Designing a minibinder against a Microviridae peptidase

A cysteine sits near the end of a target helix, between a run of hydrophobic side chains and the edge of a strand. This site, on a peptidase from unclassified Microviridae, was the target for an 85-residue minibinder.

Target sequence: MNKMRMNIQILHFLGLMCSNNFHFTVTSALRTPEQNIACNGAVNSQHLTGDAIDFAPYGSTSRASVIRLVEDYVDFDQFIIYPTFFHISFSDDVTRRPRHEIIKRK

Starting binder: RRVRLRLAGVEAELTDAQVGVLLEILDRAGRTDEAVEELRREIERVYSDRELRRLRRRFSPSMTIDPEDADELAAQFLREIRRRQ

Here is the predicted structure of the unmutated complex.
């Protein structure tokens, strides 16, 4: 079964960011398989299913403040800290518990 | 505050911030189909024009998203709503 869906938790996360007056750019929401390969993404990447976004803060919003907010308040599945942007993903909230996995990439 | 939106017979409880994000996504997307218009009408039912202008003014500068990503998010969100029918 092939599911393409926006995870409603992405909307909740973006709302949390905005409520804290964070400034950010959404840089990827859904990837085609070709886009996923170009980014060296995993074959089963959550971008392919719409359960993840890539984003980056700008202006007065520091990367440290984003990390603190995510760690303290977000029930993420995976949070990947890249050098210039972040990846955050969410679990299916019906059948699978979130991993709360934090990964730093170089 | 939190509001309840009735979307295709399903209720979703959203905060003002979440509605503001949703409005920004819809405003940036190029989609004009009936599902988008139903969602806009439901938001307009719950919020006054003054409140909508306030939301747009507050949340539009916080998040930037290019139109293609906005179209994809809008489509995915609407598909998820329809699936719950």
């Amino acid at each position: 079964m092939n599911k393409m869906r926006m995870n409603i938790q992405i909307l909740h996360f973006l709302g949390l960011m905005c409520s804290n007056n964070f400034h950010f750019t959404v840089t990827s929401a859904l990837r085609t398989p070709e886009q996923n390969i170009a980014c060296n993404g995993a074959v089963n990447s959550q971008h392919l299913t719409g359960d993840a976004i890539d984003f980056a803060p700008y202006g007065s919003t520091s990367r440290a403040s984003v990390i603190r907010l995510v760690e303290d308040y977000v029930d993420f599945d995976q949070f990947i800290i890249y050098p210039t942007f972040f990846h955050i993903s969410f679990s299916d909230d019906v059948t699978r518990r979130p991993r709360h996995e934090i990964i730093k990439r170089k | 505050r939190r509001v309840r939106l009735r979307l295709a017979g399903v209720e979703a409880e959203l905060t003002d911030a979440q509605v503001g994000v949703l409005l920004e996504i819809l405003d940036r997307a190029g989609r004009t189909d009936e599902a988008v218009e139903e969602l806009r009408r439901e938001i307009e039912r719950v919020y006054s024009d003054r409140e909508l202008r306030r939301l747009r003014r507050r949340f539009s500068p916080s998040m930037t998203i290019d139109p293609e990503d906005a179209d994809e998010l809008a489509a995915q969100f609407l598909r998820e709503i329809r699936r719950r029918q």

All structures and binding outcomes here were computed, and none was measured. In each round, a script mutated the best binder so far, called the parent sequence. Mutations always refer to the binder.

Round 1. V21W and F77N were tried together. V21, in the binder's first helix, had rested on target L11, L14 and C18, and F77, in its fourth, on target M6, I8 and L11. With both in place, the target was predicted to be engaged far worse than by the parent sequence. No reliable pose emerged. Tryptophan may have crowded the target helix, or asparagine may have been too small and polar to replace the ring.

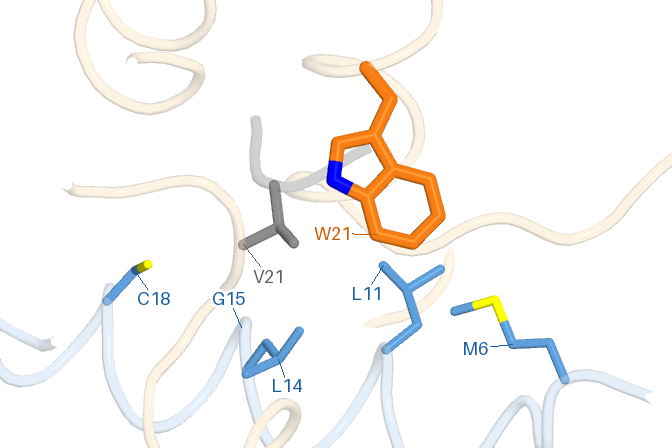
V21W overlaid on the parent's pose near target L11, L14 and C18, with the old side chain gray, the new one orange and target residues blue. These views use one predicted model apiece and draw its polar contacts as dashes; the text goes by what most predictions agree on, which may be fewer bonds.

Round 2. V21Y again replaced the valine against the target helix, while R79V replaced a loop arginine that grazed target M4. The binder was now predicted to bind far less readily, and its placement was uncertain. Both rounds suggested too little room for an aromatic ring at 21, though neither tested that alone.

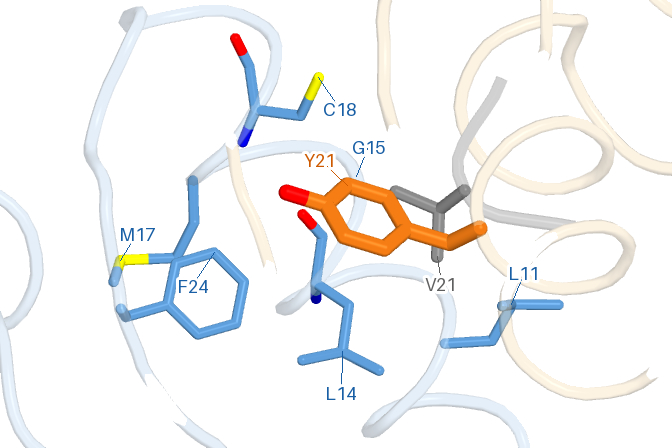
V21Y beside target L11, L14, G15 and C18.

Round 3. Q18T changed a first-helix glutamine that hydrogen-bonded to target H12, and M63F a loop methionine lying on target F24 and V26. The pair seemed inconsequential for predicted binding and was not kept. T18 retained the hydrogen bond and reached target L11, which binder V21 stopped touching. F63 lay on target C18 and F24, so gains and losses may have balanced.

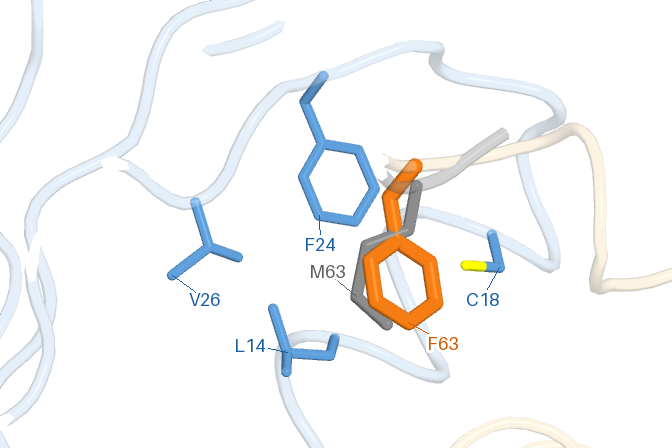
M63F among target L14, C18, F24 and V26.

Round 4. D69E lengthened a fourth-helix acid that only brushed target residues V26 to A29. Carrying it, the binder was predicted to be no different from the parent sequence, which stayed. E69 packed against target T27 and S28 and hydrogen-bonded to the A29 backbone. The cost of ordering a flexible, charged side chain may have offset these contacts.

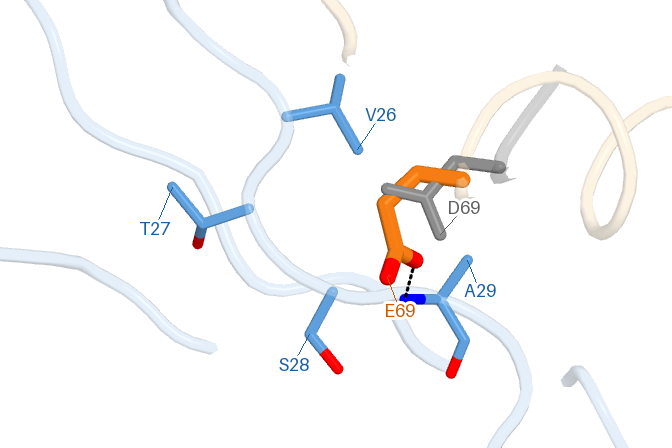
D69E near target V26, T27, S28 and A29.

Round 5. M63Y replaced the methionine on target F24 and V26, and Q76E a fourth-helix glutamine against target M6 and L30. When they were introduced, predicted binding declined sharply, leaving no dependable pose. Phenylalanine had been tolerated at 63, so tyrosine's hydroxyl may have suited that greasy surface poorly, but the new charge at 76 was also a suspect.

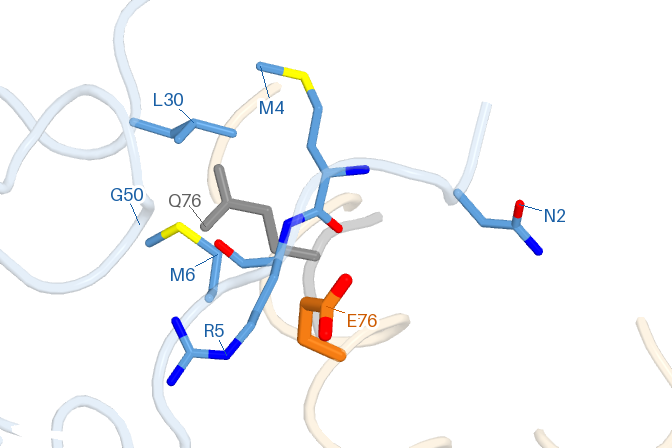
Q76E near target R5, M6, L30 and G50.

Round 6. Q76D alone replaced that same glutamine. Judged against the parent sequence, it conferred no real change in predicted binding and was set aside. D76 only skimmed target N7 and L30, while binder F77 gained contact with N7. Negative charge was apparently acceptable here, which pointed toward Y63 in round 5 without clearing the longer glutamate.

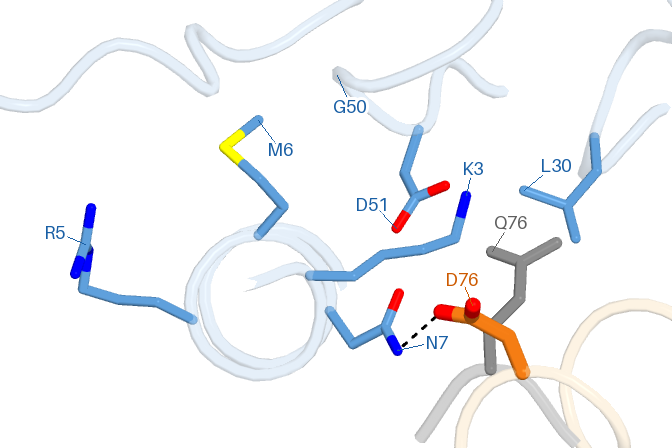
Q76D near target M6, N7 and L30.

Round 7. Q18E and M63F changed the residues touching target H12 and target F24 and V26, respectively. With these in place, the modelled binder engaged the target about as well as the unchanged parent sequence. E18 kept the H12 hydrogen bond and added target L11, and F63 again met target C18 and F24. Position 18 seemed to accept varied polar partners for the histidine.

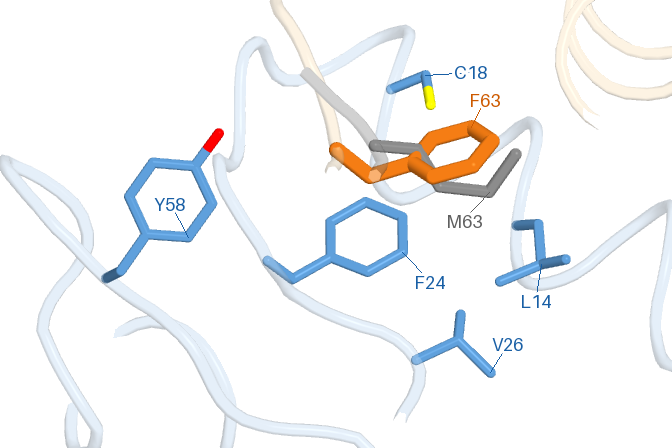
M63F beside target C18, F24, V26 and Y58.

Round 8. P61Y replaced a third-helix proline whose backbone hydrogen-bonded to target Y58. The binder was predicted to bind much as before, and the mutation was dropped. Y61 leaned on target H23, and binder S62 gained a hydrogen bond to the target F22 backbone, perhaps just compensating for the lost Y58 bond.

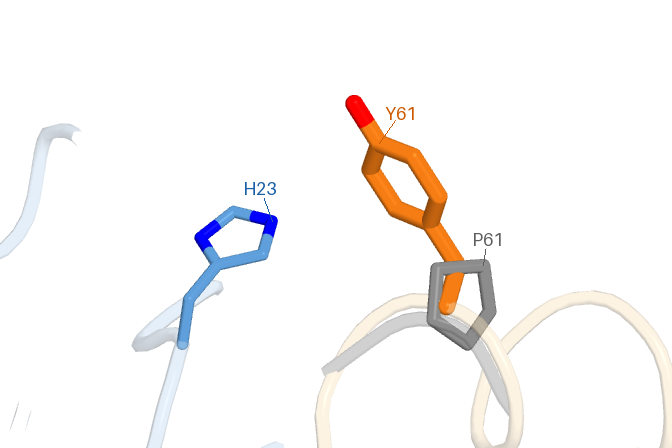
P61Y next to target H23.

Round 9. I65T and E80A altered two loop residues: I65 had packed against target V26, and E80 had brushed target R5 and M6. Together they seemed highly unfavorable to predicted binding, and no trustworthy pose was found. Threonine may have weakened a hydrophobic contact, or alanine may have removed an attraction to R5.

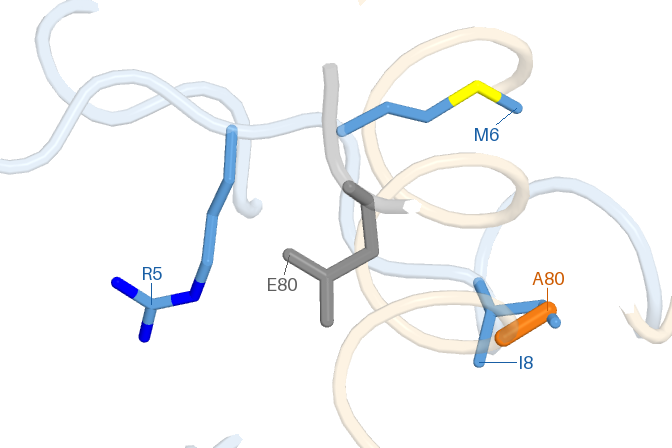
E80A overlaid on the parent's pose near target R5, M6 and I8.

Round 10. F59Y changed a third-helix ring resting on target C18. T64R changed a loop residue whose backbone paired with that of target F24 and V26. Carrying both, the binder was predicted to be stronger, and it became the parent sequence. Y59 still touched C18, while R64 kept the pairing and stretched across target T25 and Y58. That added coverage was a plausible cause, though the hydroxyl at 59 could have contributed.

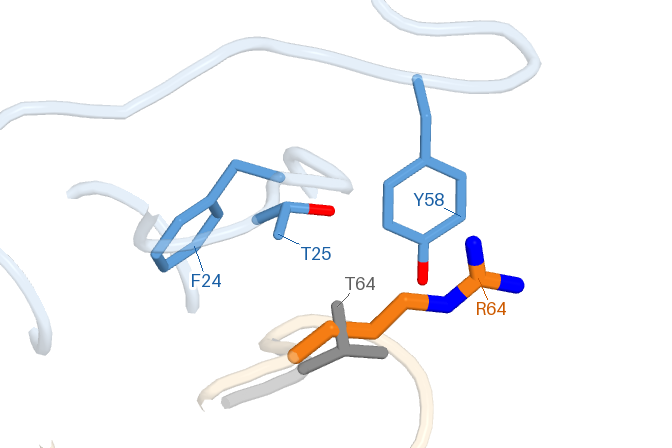
T64R with target F24, T25 and Y58.

Round 11. Y59A removed the ring on target C18, and I81F enlarged a loop residue with no lasting target contact. When they were introduced, predicted binding improved, and both were carried forward. Neither new residue touched the target consistently, but the pose shifted and binder L22 reached target L11. The benefit was probably indirect and could not be assigned to either mutation.

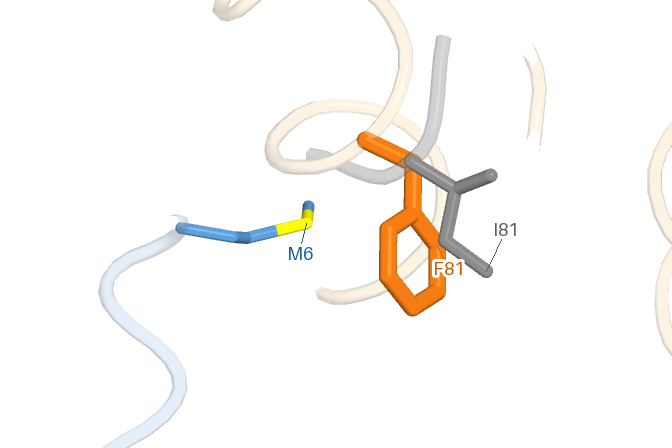
I81F near target M6.

Round 12. R84V replaced an arginine near the binder's end that grazed target R5 and D92. Judged against the parent sequence, it made no appreciable difference to predicted binding and was not retained. V84 had no stable target contact, although binder D69 gained contacts with target S28 and A29. Position 84 appeared peripheral.

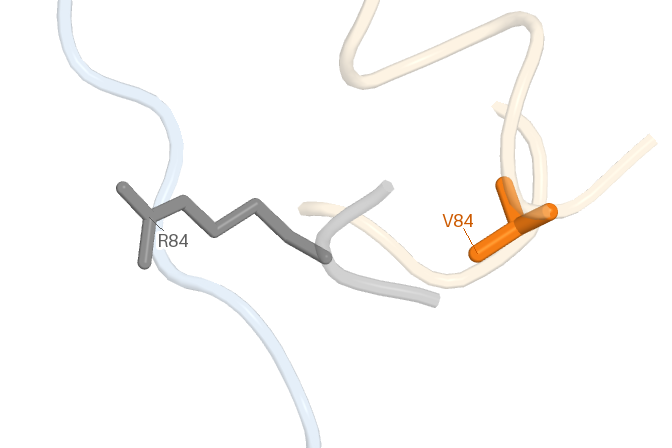
R84V, with the old binder overlaid on the new pose and no target residue close enough to draw.

Round 13. R64I replaced the arginine that paired with the target strand and covered target T25 and Y58. With isoleucine in place, the target was predicted to be engaged worse, so arginine stayed. I64 kept the same backbone bonds and packing partners, so the contacts did not explain the loss. Arginine's reach or charge may have served better than a short, branched side chain such as isoleucine or the original threonine.

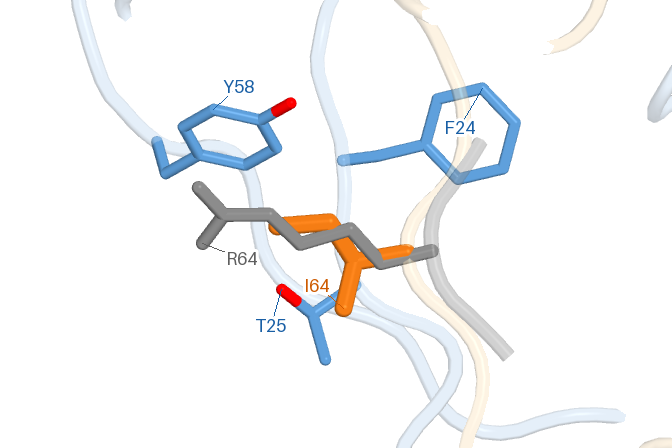
R64I with target F24, T25 and Y58.

Round 14. A17S and L22V both fell in the first helix, where A17 now only skimmed target G15 and S19, and L22 lay on target L11. The binder was predicted to bind far less readily. S17 packed against G15 and S19, and V22 still met L11, but binder L73 lost target I10. Both replacements favor helices less than the originals, and may have disturbed how the binder sat.

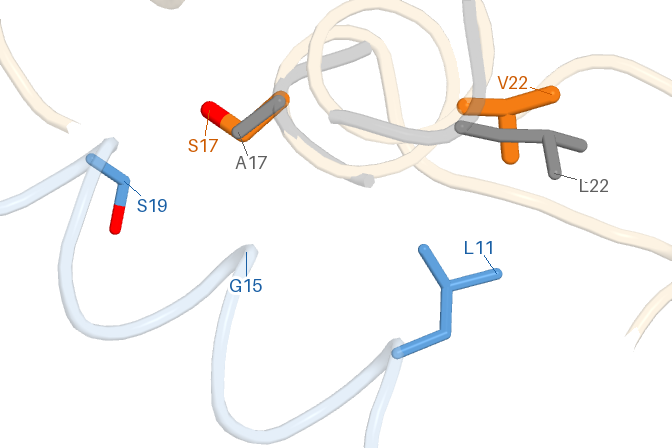
A17S and L22V near target L11, G15 and S19.

Round 15. G9F replaced a loop glycine that brushed target K3, and L73V shortened a fourth-helix leucine on target I10 and A29. The combination seemed strongly unfavorable to predicted binding. The pose moved, F9 found no lasting partner, V73 barely reached A29, and binder Q76 lost target G50. Valine was probably too short, though losing a flexible glycine could also have strained the fold.

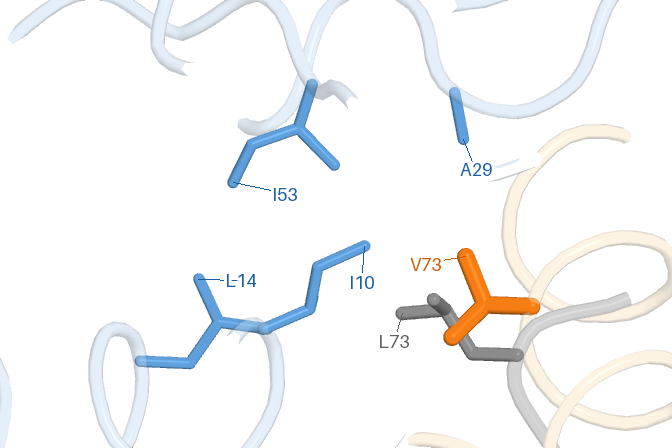
L73V among target I10, L14, A29 and I53.

Round 16. P61A revisited the proline whose backbone bonded to target Y58. Carrying it, the binder was predicted to be stronger and became the parent sequence. A61 preserved that bond, and binder R58 gained a hydrogen bond to target N21. Alanine may have relaxed the third helix while keeping the Y58 bond that tyrosine had given up in round 8.

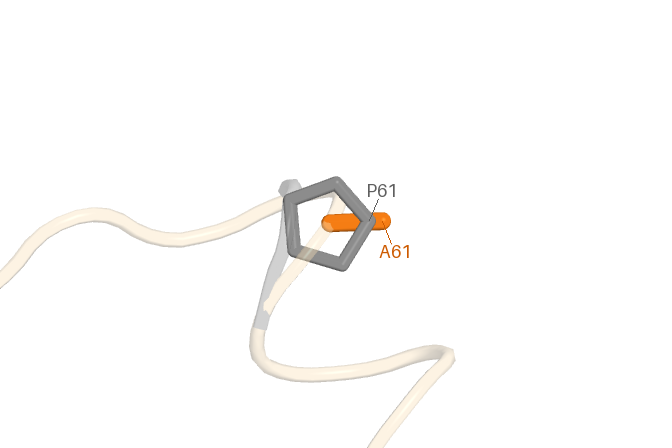
P61A, with no target residue close enough to draw.

Round 17. R58K changed the third-helix arginine bonded to target N21, and E80D shortened the acid grazing target R5. When they were introduced, predicted binding held steady, and neither was kept. K58 maintained the N21 bond and D80 settled against target M4. Both mutations conserved charge, which may explain the tolerance.

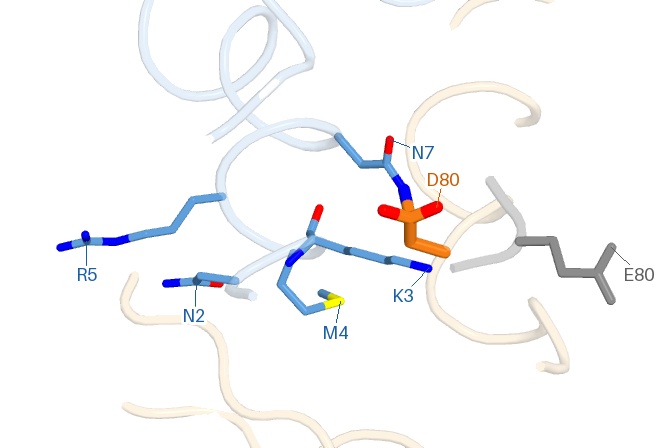
E80D near target K3, M4 and R5.

Round 18. S62W replaced a third-helix serine that touched target C18 and hydrogen-bonded to the backbones of target F22 and F24. F81L changed a loop residue without steady target contact. Judged against the parent sequence, the pair conferred diminished predicted binding and was discarded. W62 spread over target C18, N21, F22 and H23, kept the F24 bond and added one to target Y58, but lost the F22 bond. Serine's small hydroxyl may have been worth more than the added surface, although F81L could also have been responsible.

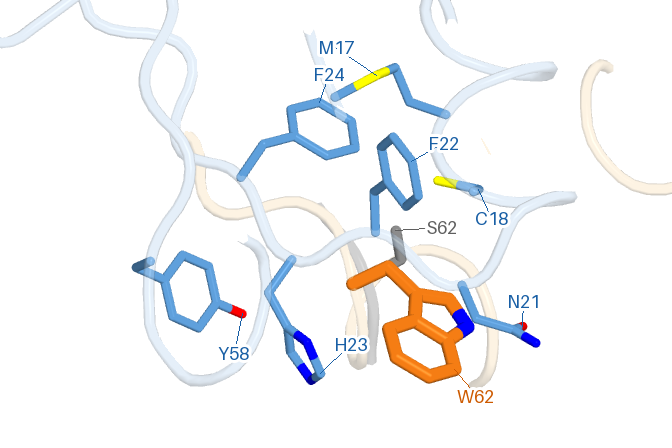
S62W among target C18, N21, F22, H23 and F24.

The best design came from round 16. It carried F59A, P61A, T64R and I81F, and was predicted to bind far better than the starting binder, with a confidently modelled interface.

Final binder: RRVRLRLAGVEAELTDAQVGVLLEILDRAGRTDEAVEELRREIERVYSDRELRRLRRRASASMRIDPEDADELAAQFLREFRRRQ

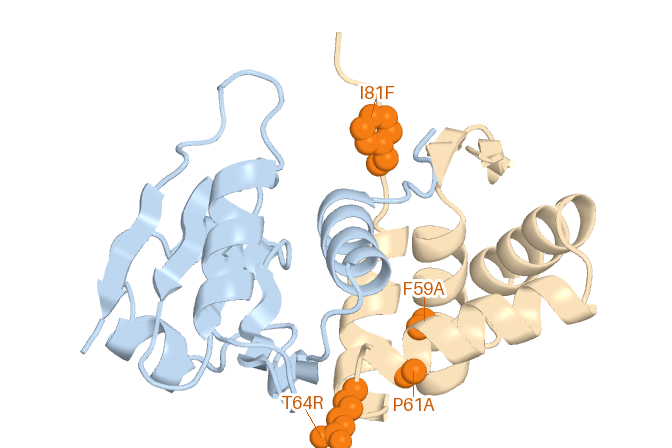
The final complex, with the target pale blue, the binder pale orange and side chains that differ from the start as orange spheres.

The predictions favored a binder that covered the target's hydrophobic helix and paired with its strand edge. Against target I10, L11, L14 and C18, they favored compact V21, full-length leucines at 22 and 73, and F77, with A17 facing target G15. Binder position 18 accepted glutamine, threonine or glutamate beside target H12.

Along target F24 to V26, they favored backbone pairing through binder 62 and 64, with serine at 62, methionine or phenylalanine at 63, arginine at 64 and isoleucine at 65. Nearby, alanine suited 61, arginine or lysine at 58 reached target N21, and 59 needed no ring.

The clearest single change to avoid was isoleucine at 64. Aromatics at 21, tryptophan at 62, added polarity at 17, 63, 65 or 77, and valine at 22 or 73 also appeared only in designs predicted to bind worse, though always alongside a second mutation.